A methionine, set among the charged side chains of a helical surface, marks the site where this nanobody meets its target, an archaeal DUF2383 domain-containing protein. Every structure and binding outcome here comes from computation, with no experiment behind it.

Target sequence: MALVLRTTSQIISHHAELERRSAEEYRALAERHPGHMDVFNRLADENNRHMARVERAYRFGVTDAYEVGITSTQLDPGDYALAGFSGESLEEDVATALRNEETVIRFCLDAAKTSGELLPDLPDTFDYLVKRKMKRVELLRSLT

Starting nanobody: EVQLVESGGGLVQAGGSLRLSCVASGINLGNKLMAWYRQPPGNERDWVATIYQDVTGYADSVKGRFTVSRDNAKNTLYLQMNSLEPEDTATYYCWDVSNVIWGQGTLVTVSS

In silico complex, binder last:
């Protein structure tokens, strides 16, 4: 059983894992749905940029004291599990992608609230990601 | 069947306020990530606000002026819009982010 996320470093690491897995899934969707390959590959590229942006913001803001601090609210990775893709149709895969975008948005919102206790500048980075991911939701919805 | 019904739109003067409502049926809003979007005349839909439990997010253009909230007992999502500007004129939609279902929207017109 994975432990709950108690430190900002653990939160940032889990965010990176979600973005990495999401990027891998979008690359697979691009291969499965070649008529939309450019859209899915762009989404995957943006996942990598989001991962890098959060990691950069963390490195810029972290101090030794804040790195070991424990947040008052702990996040359970199990609450943010990404759903698997059926591959039966574009419509079903888009619906799954929308649920997964929701999951990552929920994580970013919870991370912004929780990480602000220790690194006050980090919430702005997560808020930026949420704005971008809401545009990704609109793009995905437009495919079906 | 899931339905989202927006209401509360209308004509208002700049600087005024409106509260929009979104009543849900067929789903329980309590644990859903919900969003407000708006579509200005002749333009694409833009994200306005998001709420998940008690955590909220806002587009820069409305931050400080708009407040999203939820009443789980009434299964209703709200958007309180203050200090309205003509640029806020749009059809407003509430939306369950994980689904592809949204309502007809409610028109807000802000006169100068």

Residues are numbered sequentially along each chain, without an antibody numbering scheme. The methionine is target M134, and binder framework residues Y37 and W47 lie against it. Nearby, binder R45 and D60 form salt bridges with target E138 and K131, respectively. Each mutant is built on the running best, initially the starting nanobody.

## N28T and L33F

The N28T/L33F mutant shows a large gain in predicted affinity and becomes the running best. In CDR1, F33 keeps leucine's packing against target E102 and I105, loses the backbone hydrogen bond to E102, and reaches R106 and M134. Position 28 makes no lasting contact before or after. The ring's broader coverage may help, but neither mutation can be credited separately.

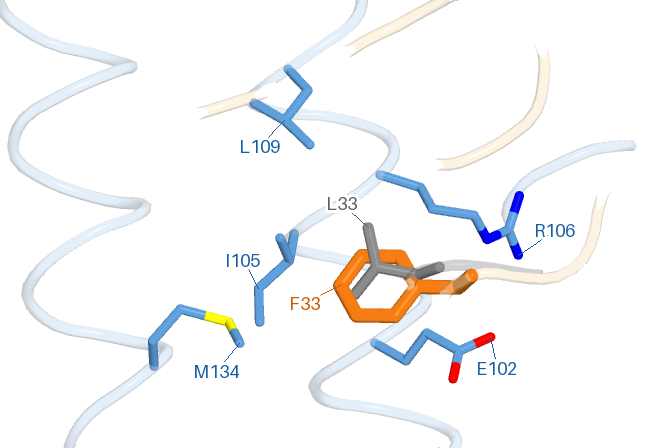
L33F, with the old side chain in gray, the new in orange, and target residues including E102, I105, R106 and M134 in blue. Each close-up shows one of several predicted models, with close polar atoms joined by dashes; a bond that most other predictions lack is treated as absent in the text.

## Y52A and V97L

Applied to the running best, Y52A and V97L strongly disfavor predicted binding and are dropped. In CDR2, alanine still touches target R106 but gives up tyrosine's packing on L109 and its hydrogen bond to D110. In CDR3, L97 adds contacts with target L98, E102 and R141, and the binder shifts. The missing ring is a plausible cause, though the bulkier leucine may contribute.

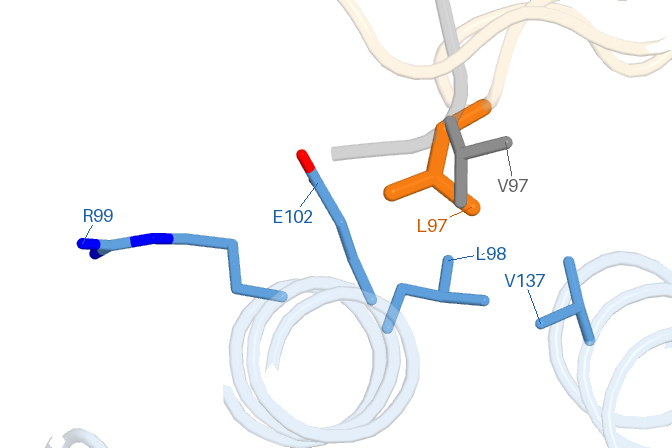
V97L beside target L98, R99, E102 and V137.

## D54E and S98R

With D54E and S98R, the modelled complex weakens greatly, so neither is kept. Lengthening the acid at binder position 54 breaks its salt bridge with target K113. In CDR3, R98 trades serine's hydrogen bonds to target E102 for a salt bridge, but brings positive charge close to target R99, which may offset the attraction.

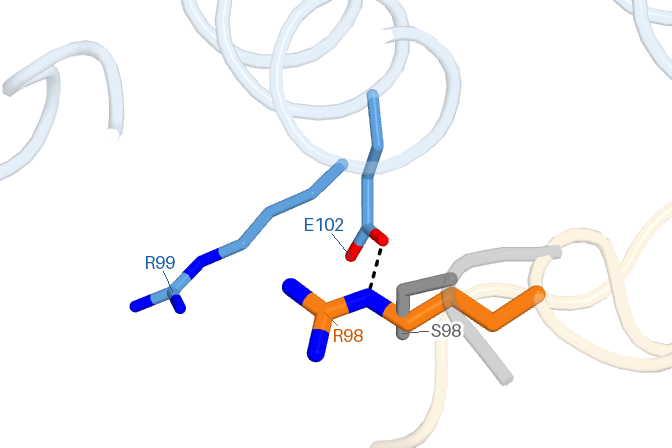
S98R beside target R99 and E102.

## G57V

Against the running best, G57V likely wins on predicted binding, and it is carried forward. This CDR2 glycine only grazes target L109, whereas valine rests against V130 and K131. Binder Y37 also gains packing on target E138, while binder V55 loosens from L109. Valine probably helps by covering nonpolar surface, including the lysine's hydrocarbon stem, that glycine cannot reach.

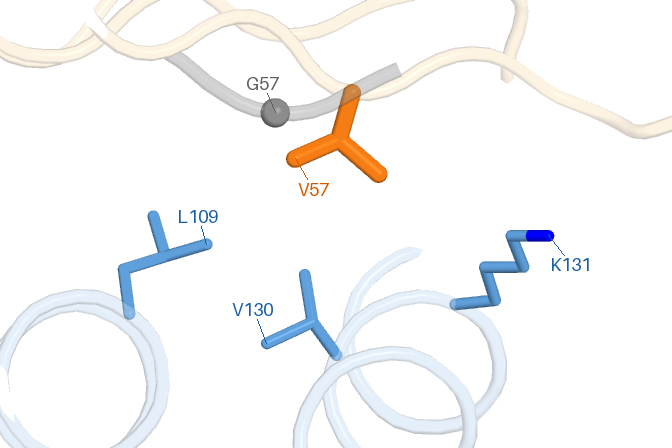
G57V beside target L109, V130 and K131.

## K32Q and V100M

The K32Q/V100M mutant loses predicted affinity and is set aside. Neither residue at CDR1 position 32 holds a stable target contact, and M100 in CDR3 covers target A95 and L98 as valine does. Binder V97 slips off L98, but otherwise the contacts say little about the loss.

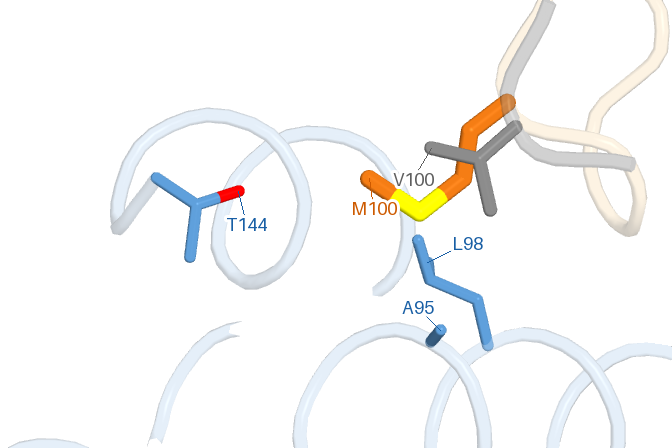
V100M beside target A95, L98 and T144.

## G30S and V100M

Together, G30S and V100M are predicted to be roughly binding-neutral, and the running best stands. Position 30 in CDR1 remains without a lasting contact, and M100 again lies on target A95 and L98. Methionine thus seems tolerated, which points to K32Q as the likelier liability in the previous mutant, perhaps through its lost charge.

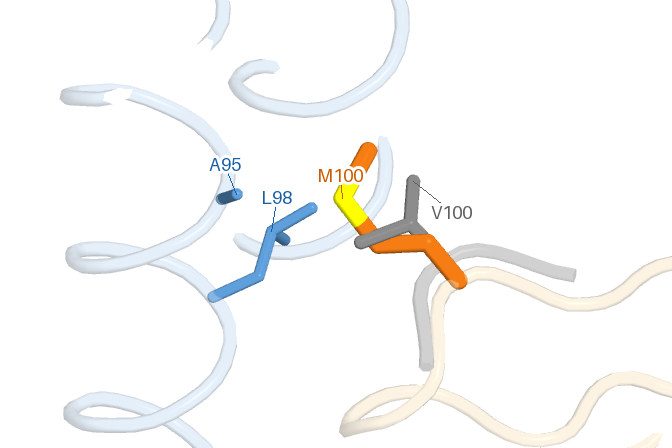
V100M beside target A95 and L98.

## Q53L and D54E

Owing to Q53L and D54E, the modelled complex weakens, and both are discarded. Binder position 53 only brushes target D110 as either residue. E54 again fails to keep the salt bridge with target K113, while binder R45 and V97 lose packing on target E138 and L98, respectively. Aspartate's shorter reach may suit this spot, although D54E is not isolated here.

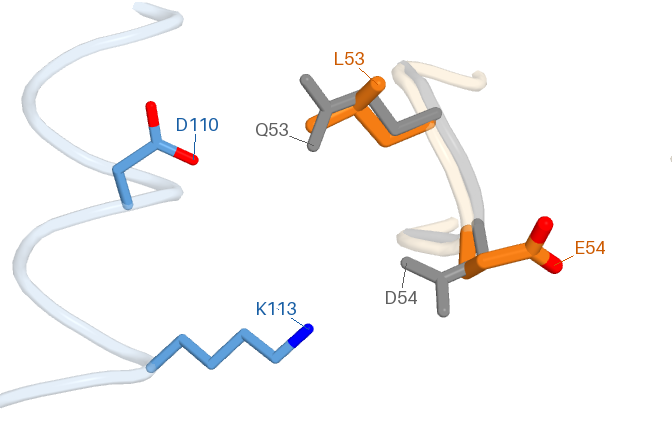
Q53L and D54E beside target D110 and K113.

## F33Y

Against the running best, F33Y likely loses heavily on predicted binding and is not retained. F33 sits against target E102, I105 and M134, but the tyrosine mutant cannot be placed reliably on the target. Burying a hydroxyl without a hydrogen-bond partner could be costly, though there are no dependable contacts to confirm this.

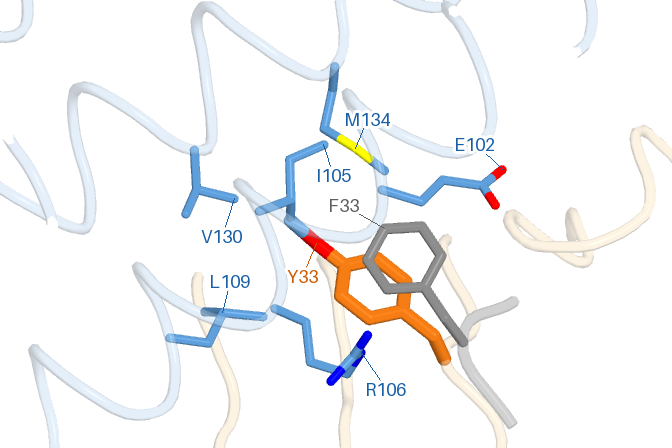
F33Y with target residues including E102, I105 and M134.

## F33L and V100R

The F33L/V100R mutant shows a loss in computed affinity, leaving the running best unchanged. L33 holds target I105 but lets go of E102 and M134, and binder S98 loses its backbone hydrogen bond to E102. R100 still lies against target A95 and L98, placing a charge by a nonpolar patch. Either mutation could be responsible.

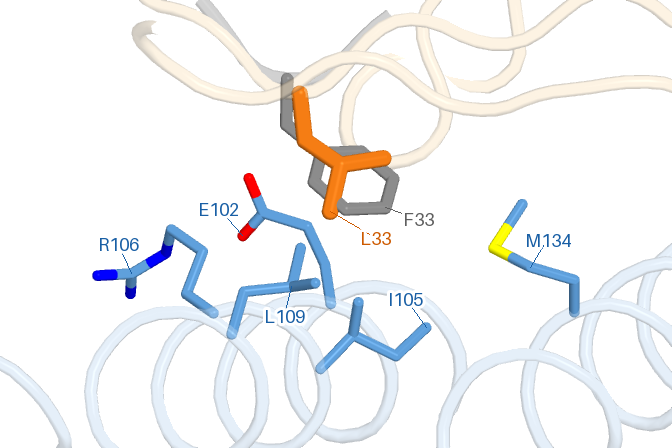
F33L among target residues including E102, I105 and M134.

## Y52R and V100M

Applied to the running best, Y52R and V100M sharply disfavor predicted binding and are rejected. No trustworthy bound arrangement emerges, so the new contacts are unknown. Since V100M appears tolerated alongside G30S, suspicion falls on Y52R. It removes a ring spanning target R106, L109 and D110 and would put a positive charge near R106.

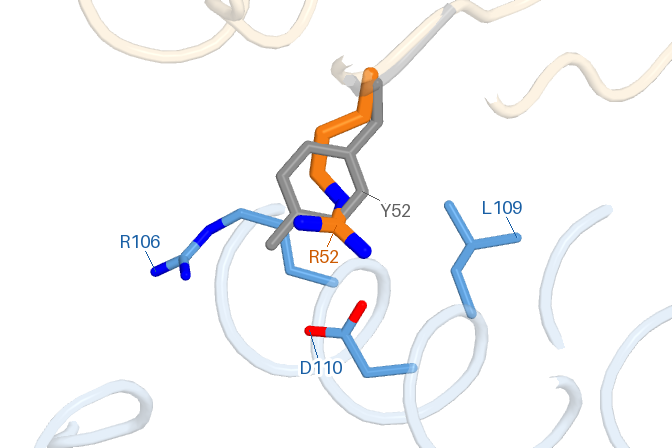
Y52R, overlaid on the earlier design's pose, beside target R106, L109 and D110.

## A35Y and V55W

With A35Y and V55W, the modelled complex becomes much weaker, and neither carries forward. Where A35 skims target M134, Y35 contacts M134 and V137 and hydrogen-bonds to E102. W55 turns a glancing contact with target L109 into packing on L109 and V130. However, binder F33 and Y37 lose M134, and binder Y52 loses L109. The large rings seem to gain their contacts by displacing established ones.

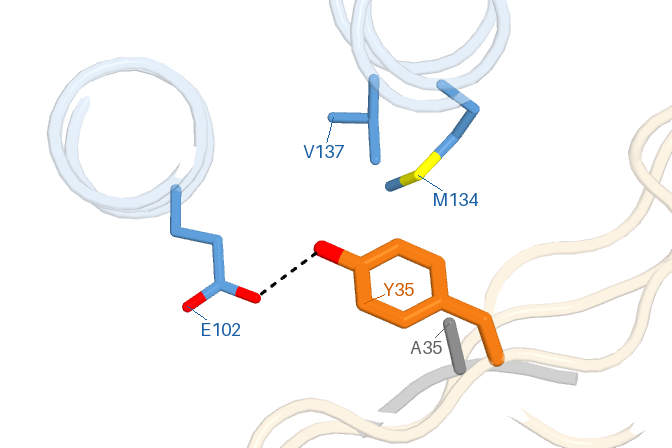
A35Y beside target E102, M134 and V137.

## F33L and V55T

Against the running best, F33L with V55T likely wins on predicted binding, and both are adopted. The restored leucine meets target E102, I105 and R106 and leaves M134, which binder T50 and V97 now contact. T55, like valine, hardly reaches target L109. The gain comes despite binder D54 losing its salt bridge to K113 and binder V57 losing V130.

Repacking around M134 may help, as may a more polar side chain at the lightly engaged position 55. F33L loses when paired with V100R, so its effect cannot be read apart from its partner.

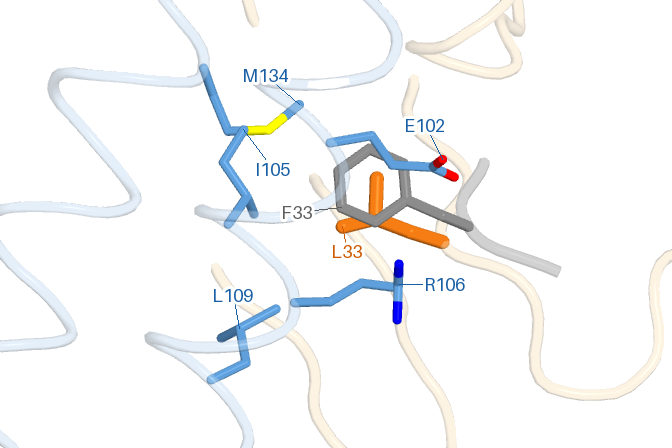
F33L beside target E102, I105, R106, L109 and M134.

## A35L and D54Q

The A35L/D54Q mutant has lower predicted affinity and is dropped. L35 presses on target M134 more closely than alanine does, but binder Y37 and V97 lose that residue, and binder D46 loses its salt bridge with target K135. Position 54 has no persistent contact either way. As with tyrosine, bulk at position 35 appears to crowd its neighbors off the methionine.

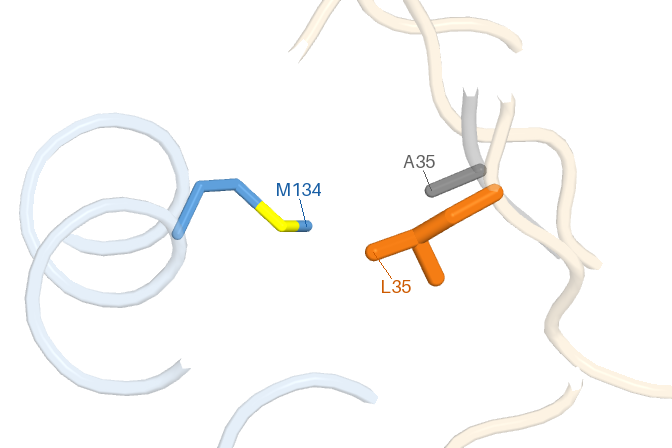
A35L beside target M134.

## L33F and S98M

Introduced together, L33F and S98M strongly disfavor computed binding, so the running best stays. F33 exchanges target R106 for M134, which binder T50 releases. M98 makes only faint contact with target R99 and E102, where serine sits closely. A long nonpolar side chain may fit poorly by these charged residues, though phenylalanine could share the blame.

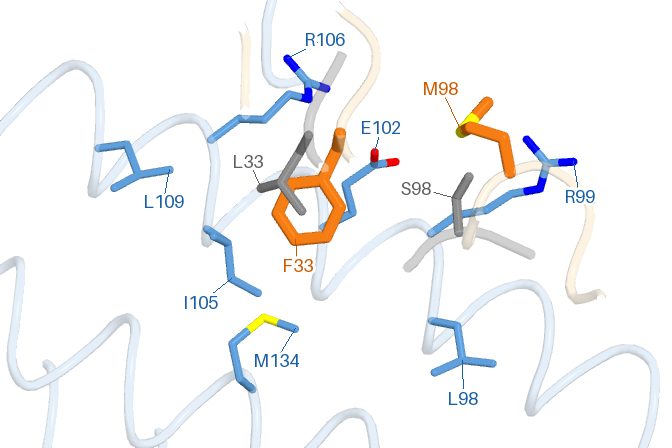
L33F and S98M with target residues including R99, E102, I105 and M134.

## Y52E

Owing to Y52E, the modelled complex weakens greatly, and tyrosine is retained. Glutamate still lies against target R106 and L109, but the hydrogen bond to D110 gives way to two neighboring negative charges. Binder T50 and V97 also lose target M134. This single mutation shows that position 52 matters to the prediction, probably through both its ring and its hydroxyl.

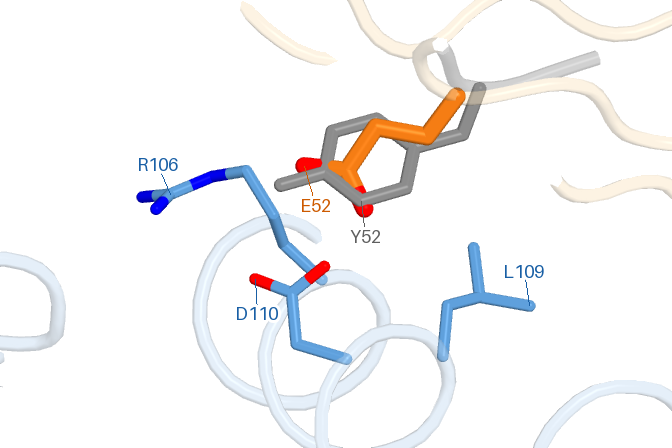
Y52E beside target R106, L109 and D110.

## T50S

Against the running best, T50S likely ties on predicted binding and is not taken up. Without threonine's methyl group, this CDR2 residue only grazes target M134, while binder V57 regains target V130. Either the methyl contributes little or the two changes compensate.

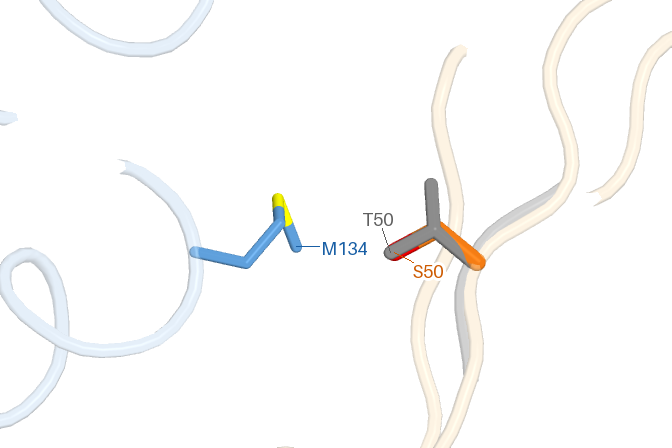
T50S beside target M134.

## What the target wants

The best design overall carries N28T, V55T and G57V, with position 33 back at leucine, and is predicted to bind far better than the start. Only G57V has its benefit shown in isolation.

Final nanobody: EVQLVESGGGLVQAGGSLRLSCVASGITLGNKLMAWYRQPPGNERDWVATIYQDTTVYADSVKGRFTVSRDNAKNTLYLQMNSLEPEDTATYYCWDVSNVIWGQGTLVTVSS

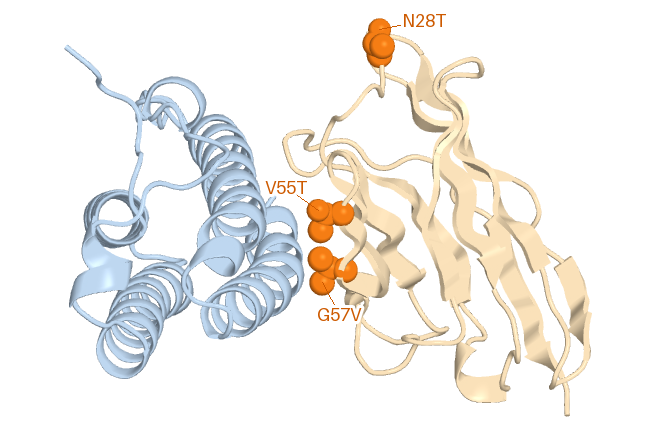
The final complex, with the target in pale blue, the binder in pale orange, and side chains that differ from the start as orange spheres.

The predictions favor a binder that shares target M134 among Y37, W47, T50 and V97, with a small alanine at position 35 leaving them room. They favor tyrosine at binder position 52, spanning target R106 and L109 and hydrogen-bonding to D110, and valine at 57 against target K131. Position 33 suits nonpolar leucine or phenylalanine, while small polar side chains appear to suit 55 and 98.

In the confidently modelled final interface, binder W95 and V100 cover nonpolar surface formed by target A95, L98 and V137. Binder K32, D46 and D60 form salt bridges with target E102, K135 and K131, respectively.

The clearest things to avoid are tyrosine at binder position 33 and replacement of Y52. Paired mutations also argue, less directly, against bulk at 35, long side chains at 98 and glutamate at 54. Added contacts tend not to improve predicted binding when they push other residues off M134.